How does a small protein grip a helical surface where oily side chains lie among charged ones? This site on a DUF3574 domain-containing protein from Gammaproteobacteria offers methionine, leucine and alanine alongside lysine, arginine, glutamate and neutral polar groups. Covering it displaces water from all of them, at a cost or a gain that depends on what takes the water's place.

Target: MVVKFANRLILLTLLLSTSHAYADEVYRLRLFFGLSLPGGGGVSLEQWQAFQNDEIVKAFDGFNVVDSIGYYKGKPERSKVVTVIVDEQGVEKAKMLASLYARRFGQDSVMLVKVPVAEWDFIGPDYKSATHEQ

Starting design, a 94-residue minibinder: SNDNYKLPEKDLKKIIDELRAKYKKYKKEGLSKEEAKEKLTKFLDEAYEEYGKEKISKAEFFKQAFAYLIENPGESGDDDFLGTVIFDLFLKNS

Backbone model:
């Protein structure tokens, strides 16, 4: 009953609004994948590429990966930082992916930073300013 | 379906216990990881039909199974592979 009432209210609001209503929250996530192994040595480039290509690529349509050096308790650790822009479902995917990585490579954790994004877009070569549109 | 519904812990335990037992059996039979994944995927689809259908979505079922596996560790090498199998099913159904 509450769901049906809420759906009617949401639909009515959308039909009566002249503004562009948004349905879902969008977030920028950063996942910090440490490359140190607990027994010594590191996650090899081949191992990282396998995880990236087998799991990250399947989970997200687009993402960025950068190399980083993080410090924890005074010690440096090489890491891969994955940045993705997603809705709440994508946040769940990212958390499960982080847990899978931590288990696969014996990590205590993977740091995830979630920041709300007001908007994002892909800007093409034909940008037009609203104040300069003919 | 009702994605707020939580499967009983006993049902998740039964599913995960059987998943682990099947993988151990397939390894003993000499199956490759690819062959084992195919069979384990079929088992997990059937488990959804038995325990989760009409109660939660398929994606939510695999999410709960994944969470149980992580929270209740077994053989660490096996659980890494099994976690991958469940996660891939979650992605396919999300």
């Amino acid at each position: 009953m509450v769901v049906k009432f809420a759906n009617r209210l949401i639909l009515l609001t959308l039909l009566l609004s002249t503004s562009h209503a948004y349905a879902d929250e969008v977030y920028r996530l950063r996942l910090f994948f440490g490359l140190s192994l607990p027994g010594g040595g590191g996650v090899s480039l081949e191992q990282w590429q396998a995880f990236q290509n087998d799991e990250i690529v399947k989970a997200f349509d687009g993402f960025n990966v950068v190399d980083s050096i993080g410090y924890y308790k005074g010690k440096p650790e090489r890491s891969k930082v994955v940045t993705v822009i997603v809705d709440e479902q994508g946040v769940e995917k990212a958390k499960m992916l982080a847990s899978l990585y931590a288990r696969r490579f014996g990590q205590d954790s993977v740091m995830l930073v979630k920041v709300p994004v007001a908007e994002w877009d892909f800007i093409g070569p034909d940008y037009k300013s609203a104040t300069h549109e003919q | 379906s009702n994605d707020n519904y939580k499967l009983p812990e006993k049902d998740l335990k039964k599913i995960i216990d059987e998943l682990r037992a099947k993988y151990k059996k397939y390894k003993k039979e000499g199956l490759s990881k690819e062959e084992a994944k195919e069979k384990l995927t079929k088992f997990l689809d059937e488990a959804y039909e038995e325990y989760g259908k009409e109660k939660i979505s398929k994606a939510e079922f695999f999410k709960q199974a994944f969470a149980y596996l992580i929270e209740n560790p077994g053989e660490s090498g096996d659980d890494d592979f099994l976690g991958t199998v469940i996660f891939d099913l979650f992605l396919k159904n999300s």

All structures and outcomes here are computed, from predicted complexes assessed at the interface, rather than measured. Each candidate is built from and compared with the reference, the best design so far. Replacements are always in the binder.

In binder helix 4, Asp80 forms a salt bridge with target Arg104, while Asp88 sits near the like charge of target Glu55. Does Asp80→Glu/Asp88→Asn reduce predicted binding?

Prediction: Yes, it reduces it, and the starting design remains the reference. The candidate has no reliably modelled position on the target, so its contacts cannot show whether lengthening one acid or neutralizing the other is responsible.

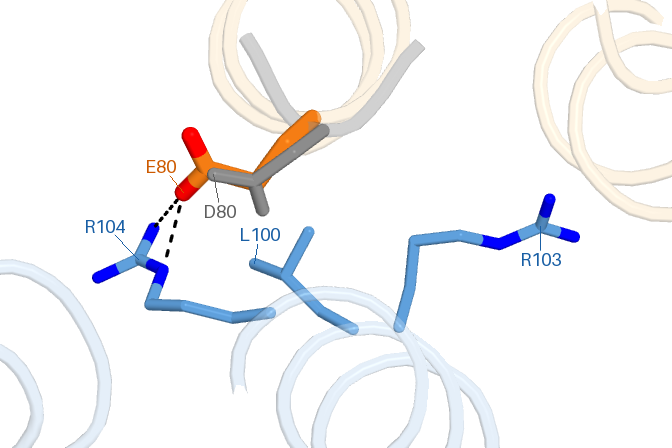
Asp80→Glu is shown with the old side chain gray, the new one orange, and target Leu100, Arg103 and Arg104 blue. Dashes in these pictures mark polar contacts in a single prediction; the discussion ignores those that don't recur across predictions.

Phe90, in binder helix 4, rests against target Lys93 and Met96. Does Phe90→Trp strengthen the binder's modelled hold?

Prediction: No, binding gets weaker, and Phe90 stays. The placement of this candidate is uncertain, but the fused rings of tryptophan may be too bulky for a spot that accommodates one ring.

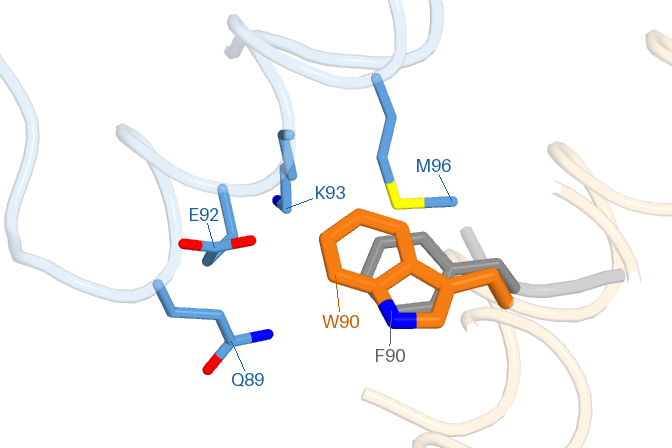
Phe90→Trp appears beside target Gln89, Glu92, Lys93 and Met96.

Pro8 lies in a binder loop and makes no lasting contact with the target. Might the Pro8→Ser candidate be expected to bind more poorly?

Prediction: No; binding should be similar, so the reference is unchanged. Serine does not engage the target either, which probably explains the indifference.

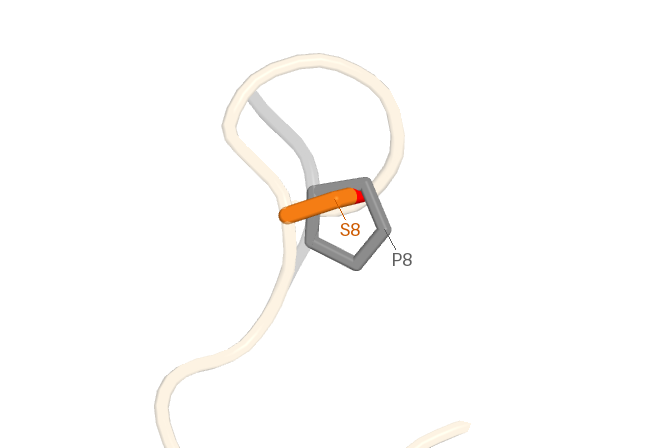
Pro8→Ser is shown with no target residue near enough to draw.

On binder helix 4, Thr84 hydrogen-bonds to target Arg104, and Phe90 meets target Lys93 and Met96. Does Thr84→Ile/Phe90→Tyr reduce computed binding?

Prediction: No, binding holds at about the same level, and the pair is not adopted. Isoleucine lacks threonine's hydroxyl, while tyrosine keeps a single aromatic ring. With no dependable bound arrangement, this is only weak evidence that either is tolerated.

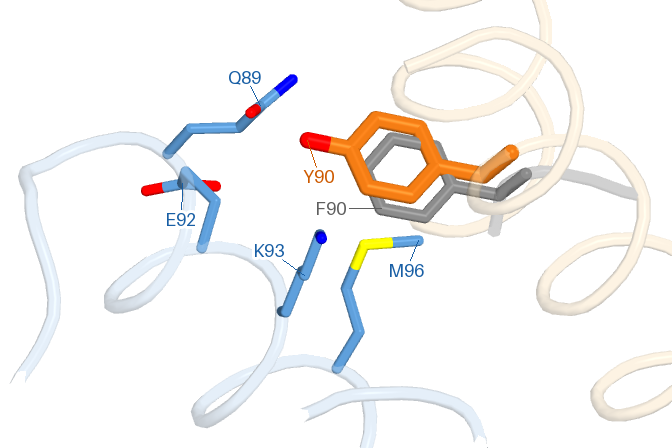
Phe90→Tyr is drawn with target Gln89, Glu92, Lys93 and Met96.

The binder's Asp3, in a loop, and Ala59, in helix 3, have no steady target partners. Ile70, also in helix 3, lies against target Arg103 and hydrogen-bonds to it through the backbone. Does Asp3→Glu/Ala59→Glu/Ile70→Gln strengthen predicted binding?

Prediction: Yes, it strengthens binding greatly, and all three replacements enter the reference. Gln70 keeps the backbone bond and adds hydrogen bonds to the side chain and backbone of target Ser99. Binder Glu59 hydrogen-bonds to target Gln89, and binder Phe66 now reaches target Leu100, while Glu3 finds no partner. The new polar pairings along helix 3 are a plausible cause, though no single replacement can take the credit.

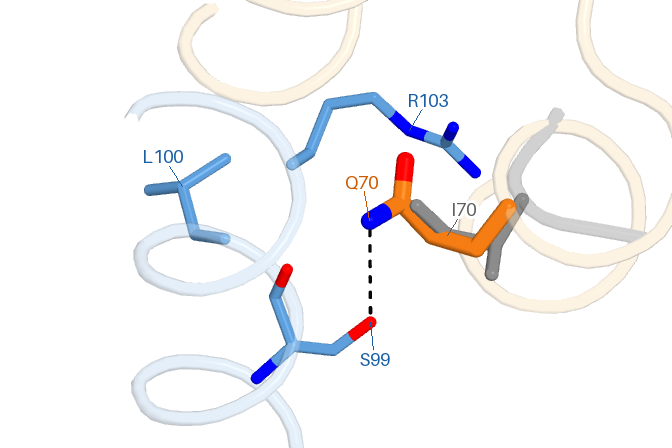
Ile70→Gln is shown near target Ser99, Leu100 and Arg103.

Binder Asp80 both leans on target Arg104 and pairs with its charge. Might the Asp80→Ala candidate be expected to bind more poorly?

Prediction: No; it should bind better, and it becomes the reference. Ala80 settles against target Arg103. Binder Lys63 loses its salt bridge to target Glu92 but meets target Met96, binder Phe87 reaches target Glu55, and binder Lys37 no longer sits near the like charge of target Lys58. A small neutral side chain may let the binder seat itself more favorably, outweighing the lost salt bridges.

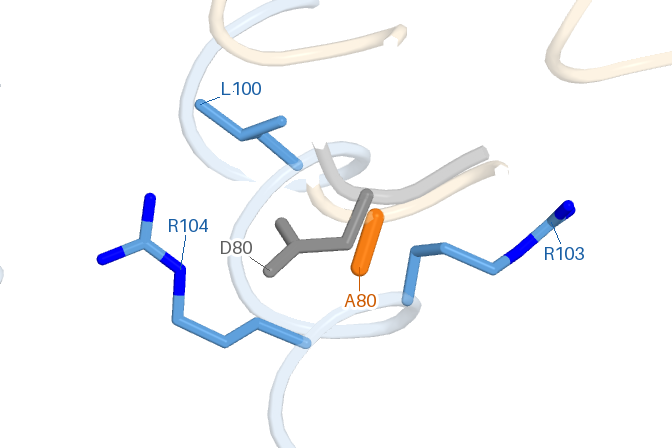
Asp80→Ala appears with target Leu100, Arg103 and Arg104.

Along binder helix 4, Asp79 grazes target Arg103, Asp88 neighbors target Glu55, and Leu91 nestles against target Lys58, Ala59 and Lys93. Does Asp79→Ile/Asp88→Arg/Leu91→Phe reduce modelled binding?

Prediction: Yes, it reduces it sharply, and the reference stands. No trustworthy complex emerges. Arginine might repel target Lys58, or phenylalanine might crowd the space that leucine fills, but these effects cannot be separated.

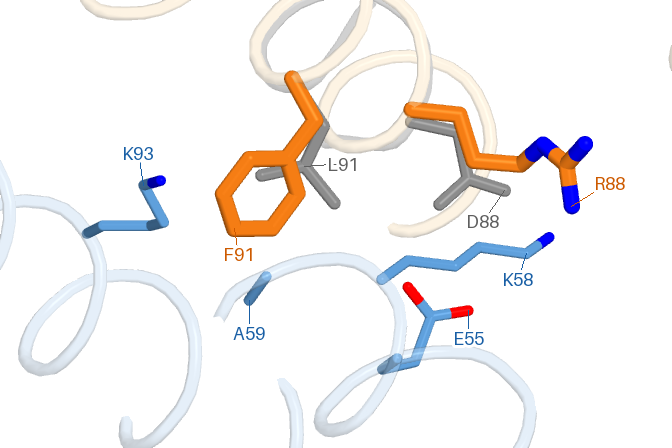
Leu91→Phe and Asp88→Arg are overlaid on the reference's pose, with target Glu55, Lys58, Ala59 and Lys93.

Binder Asp88 holds its negative charge close to that of target Glu55. Does Asp88→Ser strengthen the predicted hold on the target?

Prediction: No, binding gets much weaker, so Asp88 is kept. Serine makes no steady contact, binder Lys63 parts from target Met96, and binder Phe87 parts from target Glu55. The acid seems to contribute more than its apparent repulsion costs, perhaps by complementing the site's lysines and arginines, although its own contacts do not explain this.

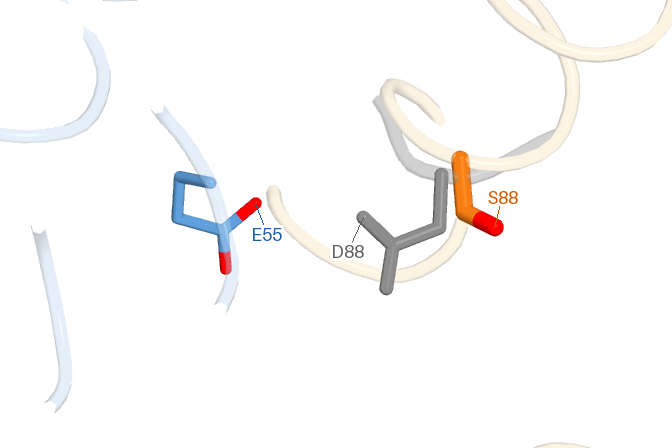
Asp88→Ser is drawn beside target Glu55.

In binder helix 3, Gln70 hydrogen-bonds to target Ser99 and, through its backbone, to target Arg103. Might the Gln70→Leu candidate be expected to bind more poorly?

Prediction: Yes, far poorer binding is expected, and Gln70 stays. Where the candidate sits is unresolved. Leucine has similar bulk but no amide, which suggests that this position needs a side chain able to hydrogen-bond.

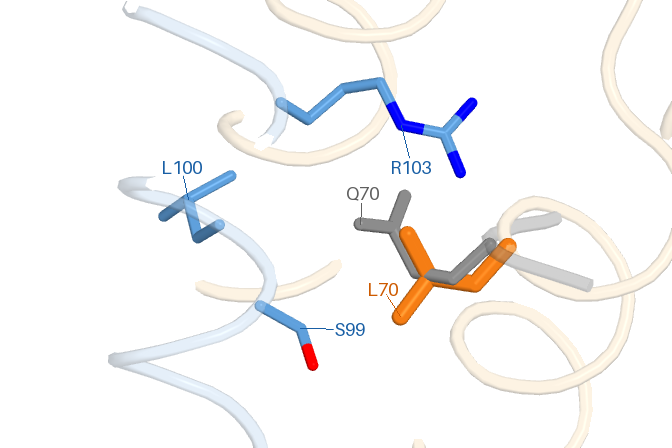
Gln70→Leu appears with target Ser99, Leu100 and Arg103.

Lys22, in binder helix 1, has no regular target contact; Gln70 bonds to target Ser99 and Arg103, and Ala80 touches that same arginine. Does Lys22→Leu/Gln70→Ser/Ala80→Asp reduce computed binding?

Prediction: Yes, by a wide margin, and none of the three is kept. Leu22 remains unengaged, and Ser70 only brushes target Ser99 and Arg103. Asp80 contacts target Arg103 and restores the salt bridge to target Arg104, yet binder Lys63, Phe66 and Phe87 lose target Met96, Leu100 and Glu55, respectively. Serine is probably too short to stand in for glutamine, and undoing the earlier gain from alanine may add to the loss.

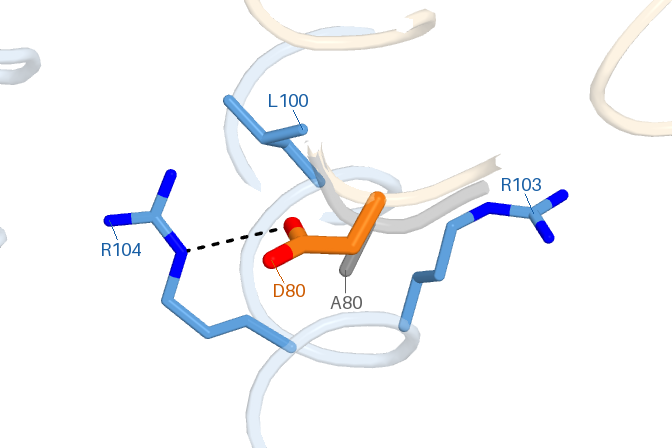
Ala80→Asp is shown beside target Leu100, Arg103 and Arg104.

Phe66, in binder helix 3, covers target Met96, Ser99 and Leu100. In helix 4, Asp79 skims target Arg103 and Ala80 rests on it. Does Phe66→Trp/Asp79→His/Ala80→Pro strengthen modelled binding?

Prediction: No, binding gets far weaker, leaving the reference as it is. The binder cannot be placed with confidence. Proline may disturb helix 4 and tryptophan may overfill the nonpolar patch, but both explanations are conjecture.

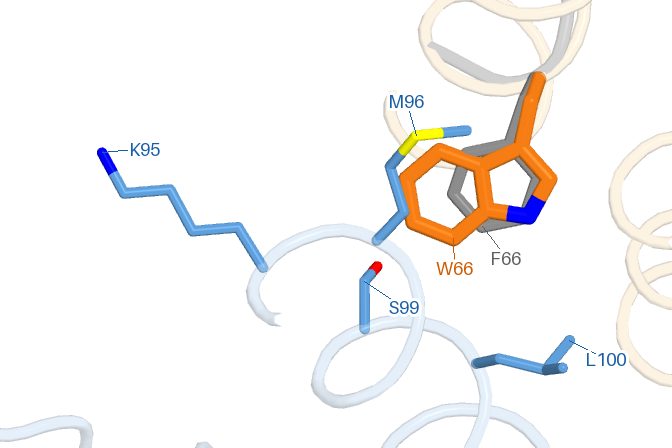
Phe66→Trp is overlaid on the reference's pose, with target Lys95, Met96, Ser99 and Leu100.

Glu75, in a binder loop, has no stable target partner, and Gly83, in helix 4, only just reaches target Leu100. Might the Glu75→Asp/Gly83→Ala candidate be expected to bind more poorly?

Prediction: No; it should bind better, and both replacements join the reference. Asp75 still lacks a partner and Ala83 still touches target Leu100 only lightly, but binder Gln70 gains a further hydrogen bond to target Arg103. Alanine favors helices more than glycine does and may steady helix 4, though the loop replacement could also contribute.

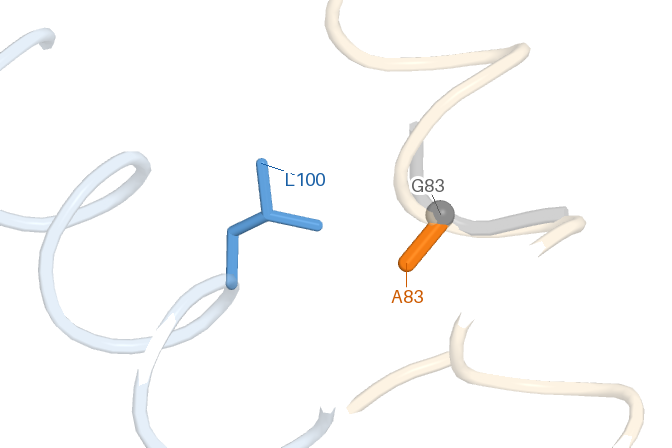
Gly83→Ala is drawn next to target Leu100.

From binder helix 4, Phe87 now spans target Glu55, Met96, Leu97 and Leu100. Does Phe87→Leu reduce predicted binding?

Prediction: Yes, it reduces it greatly, and Phe87 is retained. Leucine keeps the nonpolar partners but misses target Glu55. Binder Lys63 and Phe66 lose target Met96 and Leu100, respectively, while target Lys58 gains both a salt bridge with binder Asp88 and a like-charged neighbor in binder Lys37. The broad ring appears to help seat both helices, so hydrophobicity alone is probably insufficient.

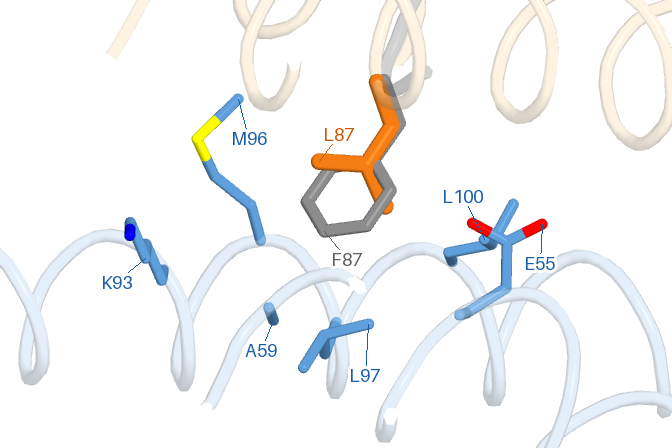
Phe87→Leu appears among target Glu55, Met96, Leu97 and Leu100.

Pro73, in a binder loop, makes glancing contact with target Arg103, and binder Asp88 remains near target Glu55. Does Pro73→Ala/Asp88→Glu strengthen the computed hold?

Prediction: No, binding stays roughly where it is, and the reference does not change. Ala73 lies against target Arg103. Glu88 touches target Glu55, still charge against like charge, and forms a salt bridge with target Lys58. Attraction and repulsion may offset each other, and the result fits the idea that either acid serves here.

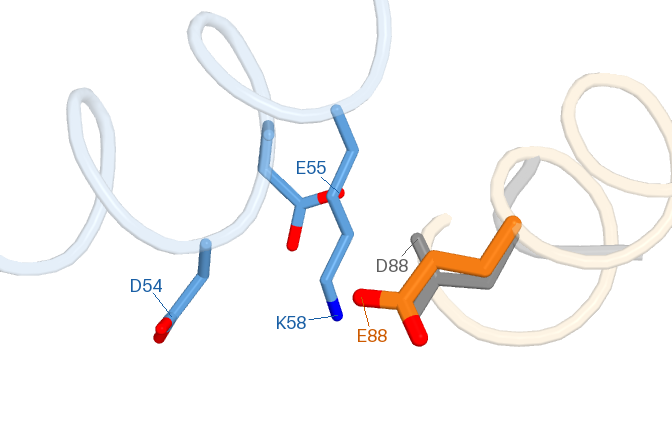
Asp88→Glu is shown with target Asp54, Glu55 and Lys58.

Binder Gln70 has side-chain hydrogen bonds to target Ser99 and Arg103, while binder Asp88 lies beside target Glu55. Might the Gln70→Met/Asp88→Thr candidate be expected to bind more poorly?

Prediction: Yes, much poorer binding is expected, and the pair is dropped. Met70 lies along target Ser99 and Arg103 but retains only the backbone bond to the arginine. Thr88 has no lasting contact, and binder Phe66 loses target Ser99. Removing the amide and removing the acid probably both hurt, given the earlier single replacements at these positions.

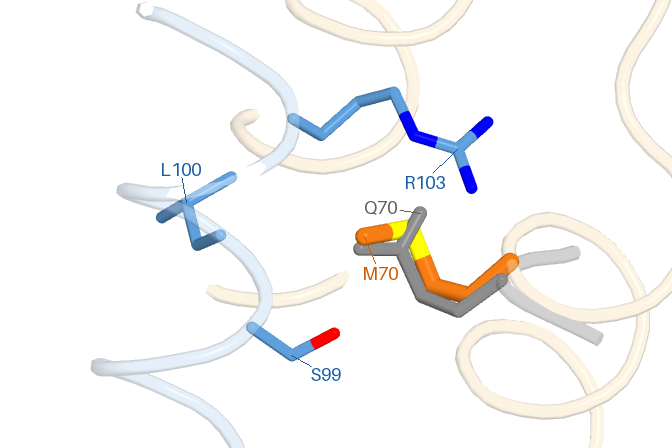
Gln70→Met is drawn near target Ser99, Leu100 and Arg103.

In binder helix 4, Ala80 meets target Arg103, and Phe87 sits against target Glu55, Met96, Leu97 and Leu100. Does Ala80→Glu/Phe87→His reduce modelled binding?

Prediction: Yes, it reduces it severely, and neither replacement is carried forward. The complex is too uncertain to supply contacts. A smaller, polar ring likely suits the oily patch poorly, and returning an acid to position 80 may compound the problem.

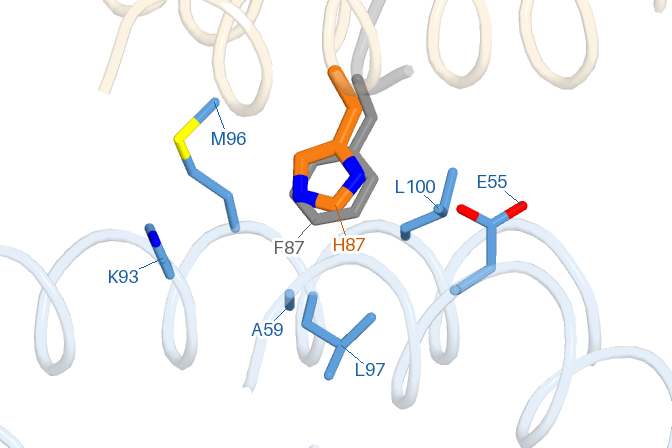
Phe87→His appears among target Glu55, Met96, Leu97 and Leu100.

The best design overall carries Asp3→Glu/Ala59→Glu/Ile70→Gln/Glu75→Asp/Asp80→Ala/Gly83→Ala. It is predicted to bind far better than the starting design, with a confidently modelled interface.

Final design: SNENYKLPEKDLKKIIDELRAKYKKYKKEGLSKEEAKEKLTKFLDEAYEEYGKEKISKEEFFKQAFAYLQENPGDSGDDAFLATVIFDLFLKNS

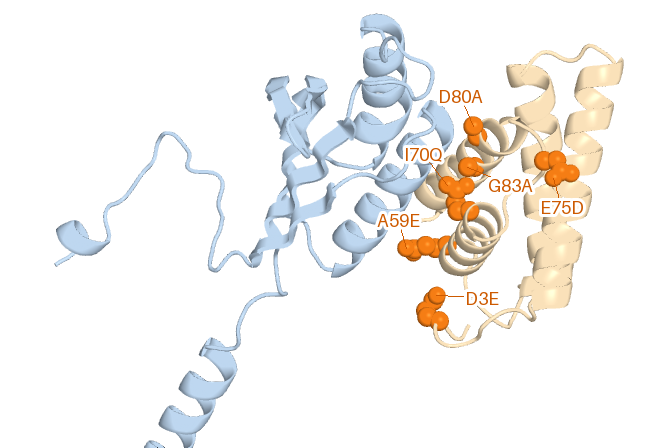
The whole final complex is shown with the target pale blue, the binder pale orange, and side chains that differ from the start as orange spheres.

For this target, the predictions favor a nonpolar center supplied by binder helices 3 and 4. Phe66 and Phe87 cover the patch around target Met96 and Leu100, while Phe90 and Leu91 extend the contact toward target Lys93. Leucine at 87 and tryptophan at 90 each lower predicted binding on their own; larger residues at 66 and 91 fare badly too, but appear only alongside other replacements.

Around that center, the predictions favor glutamine at binder position 70, bonding to target Ser99 and Arg103, a small neutral alanine at 80, and an acid at 88 despite nearby target Glu55. Binder Glu59 and Ala83 belong to favorable combinations, though neither is isolated, and the need for Thr84's bond to target Arg104 remains unsettled. The models argue against a short or nonpolar side chain at 70, against removing the charge at 88, and against a salt bridge at 80 gained at the expense of packing elsewhere.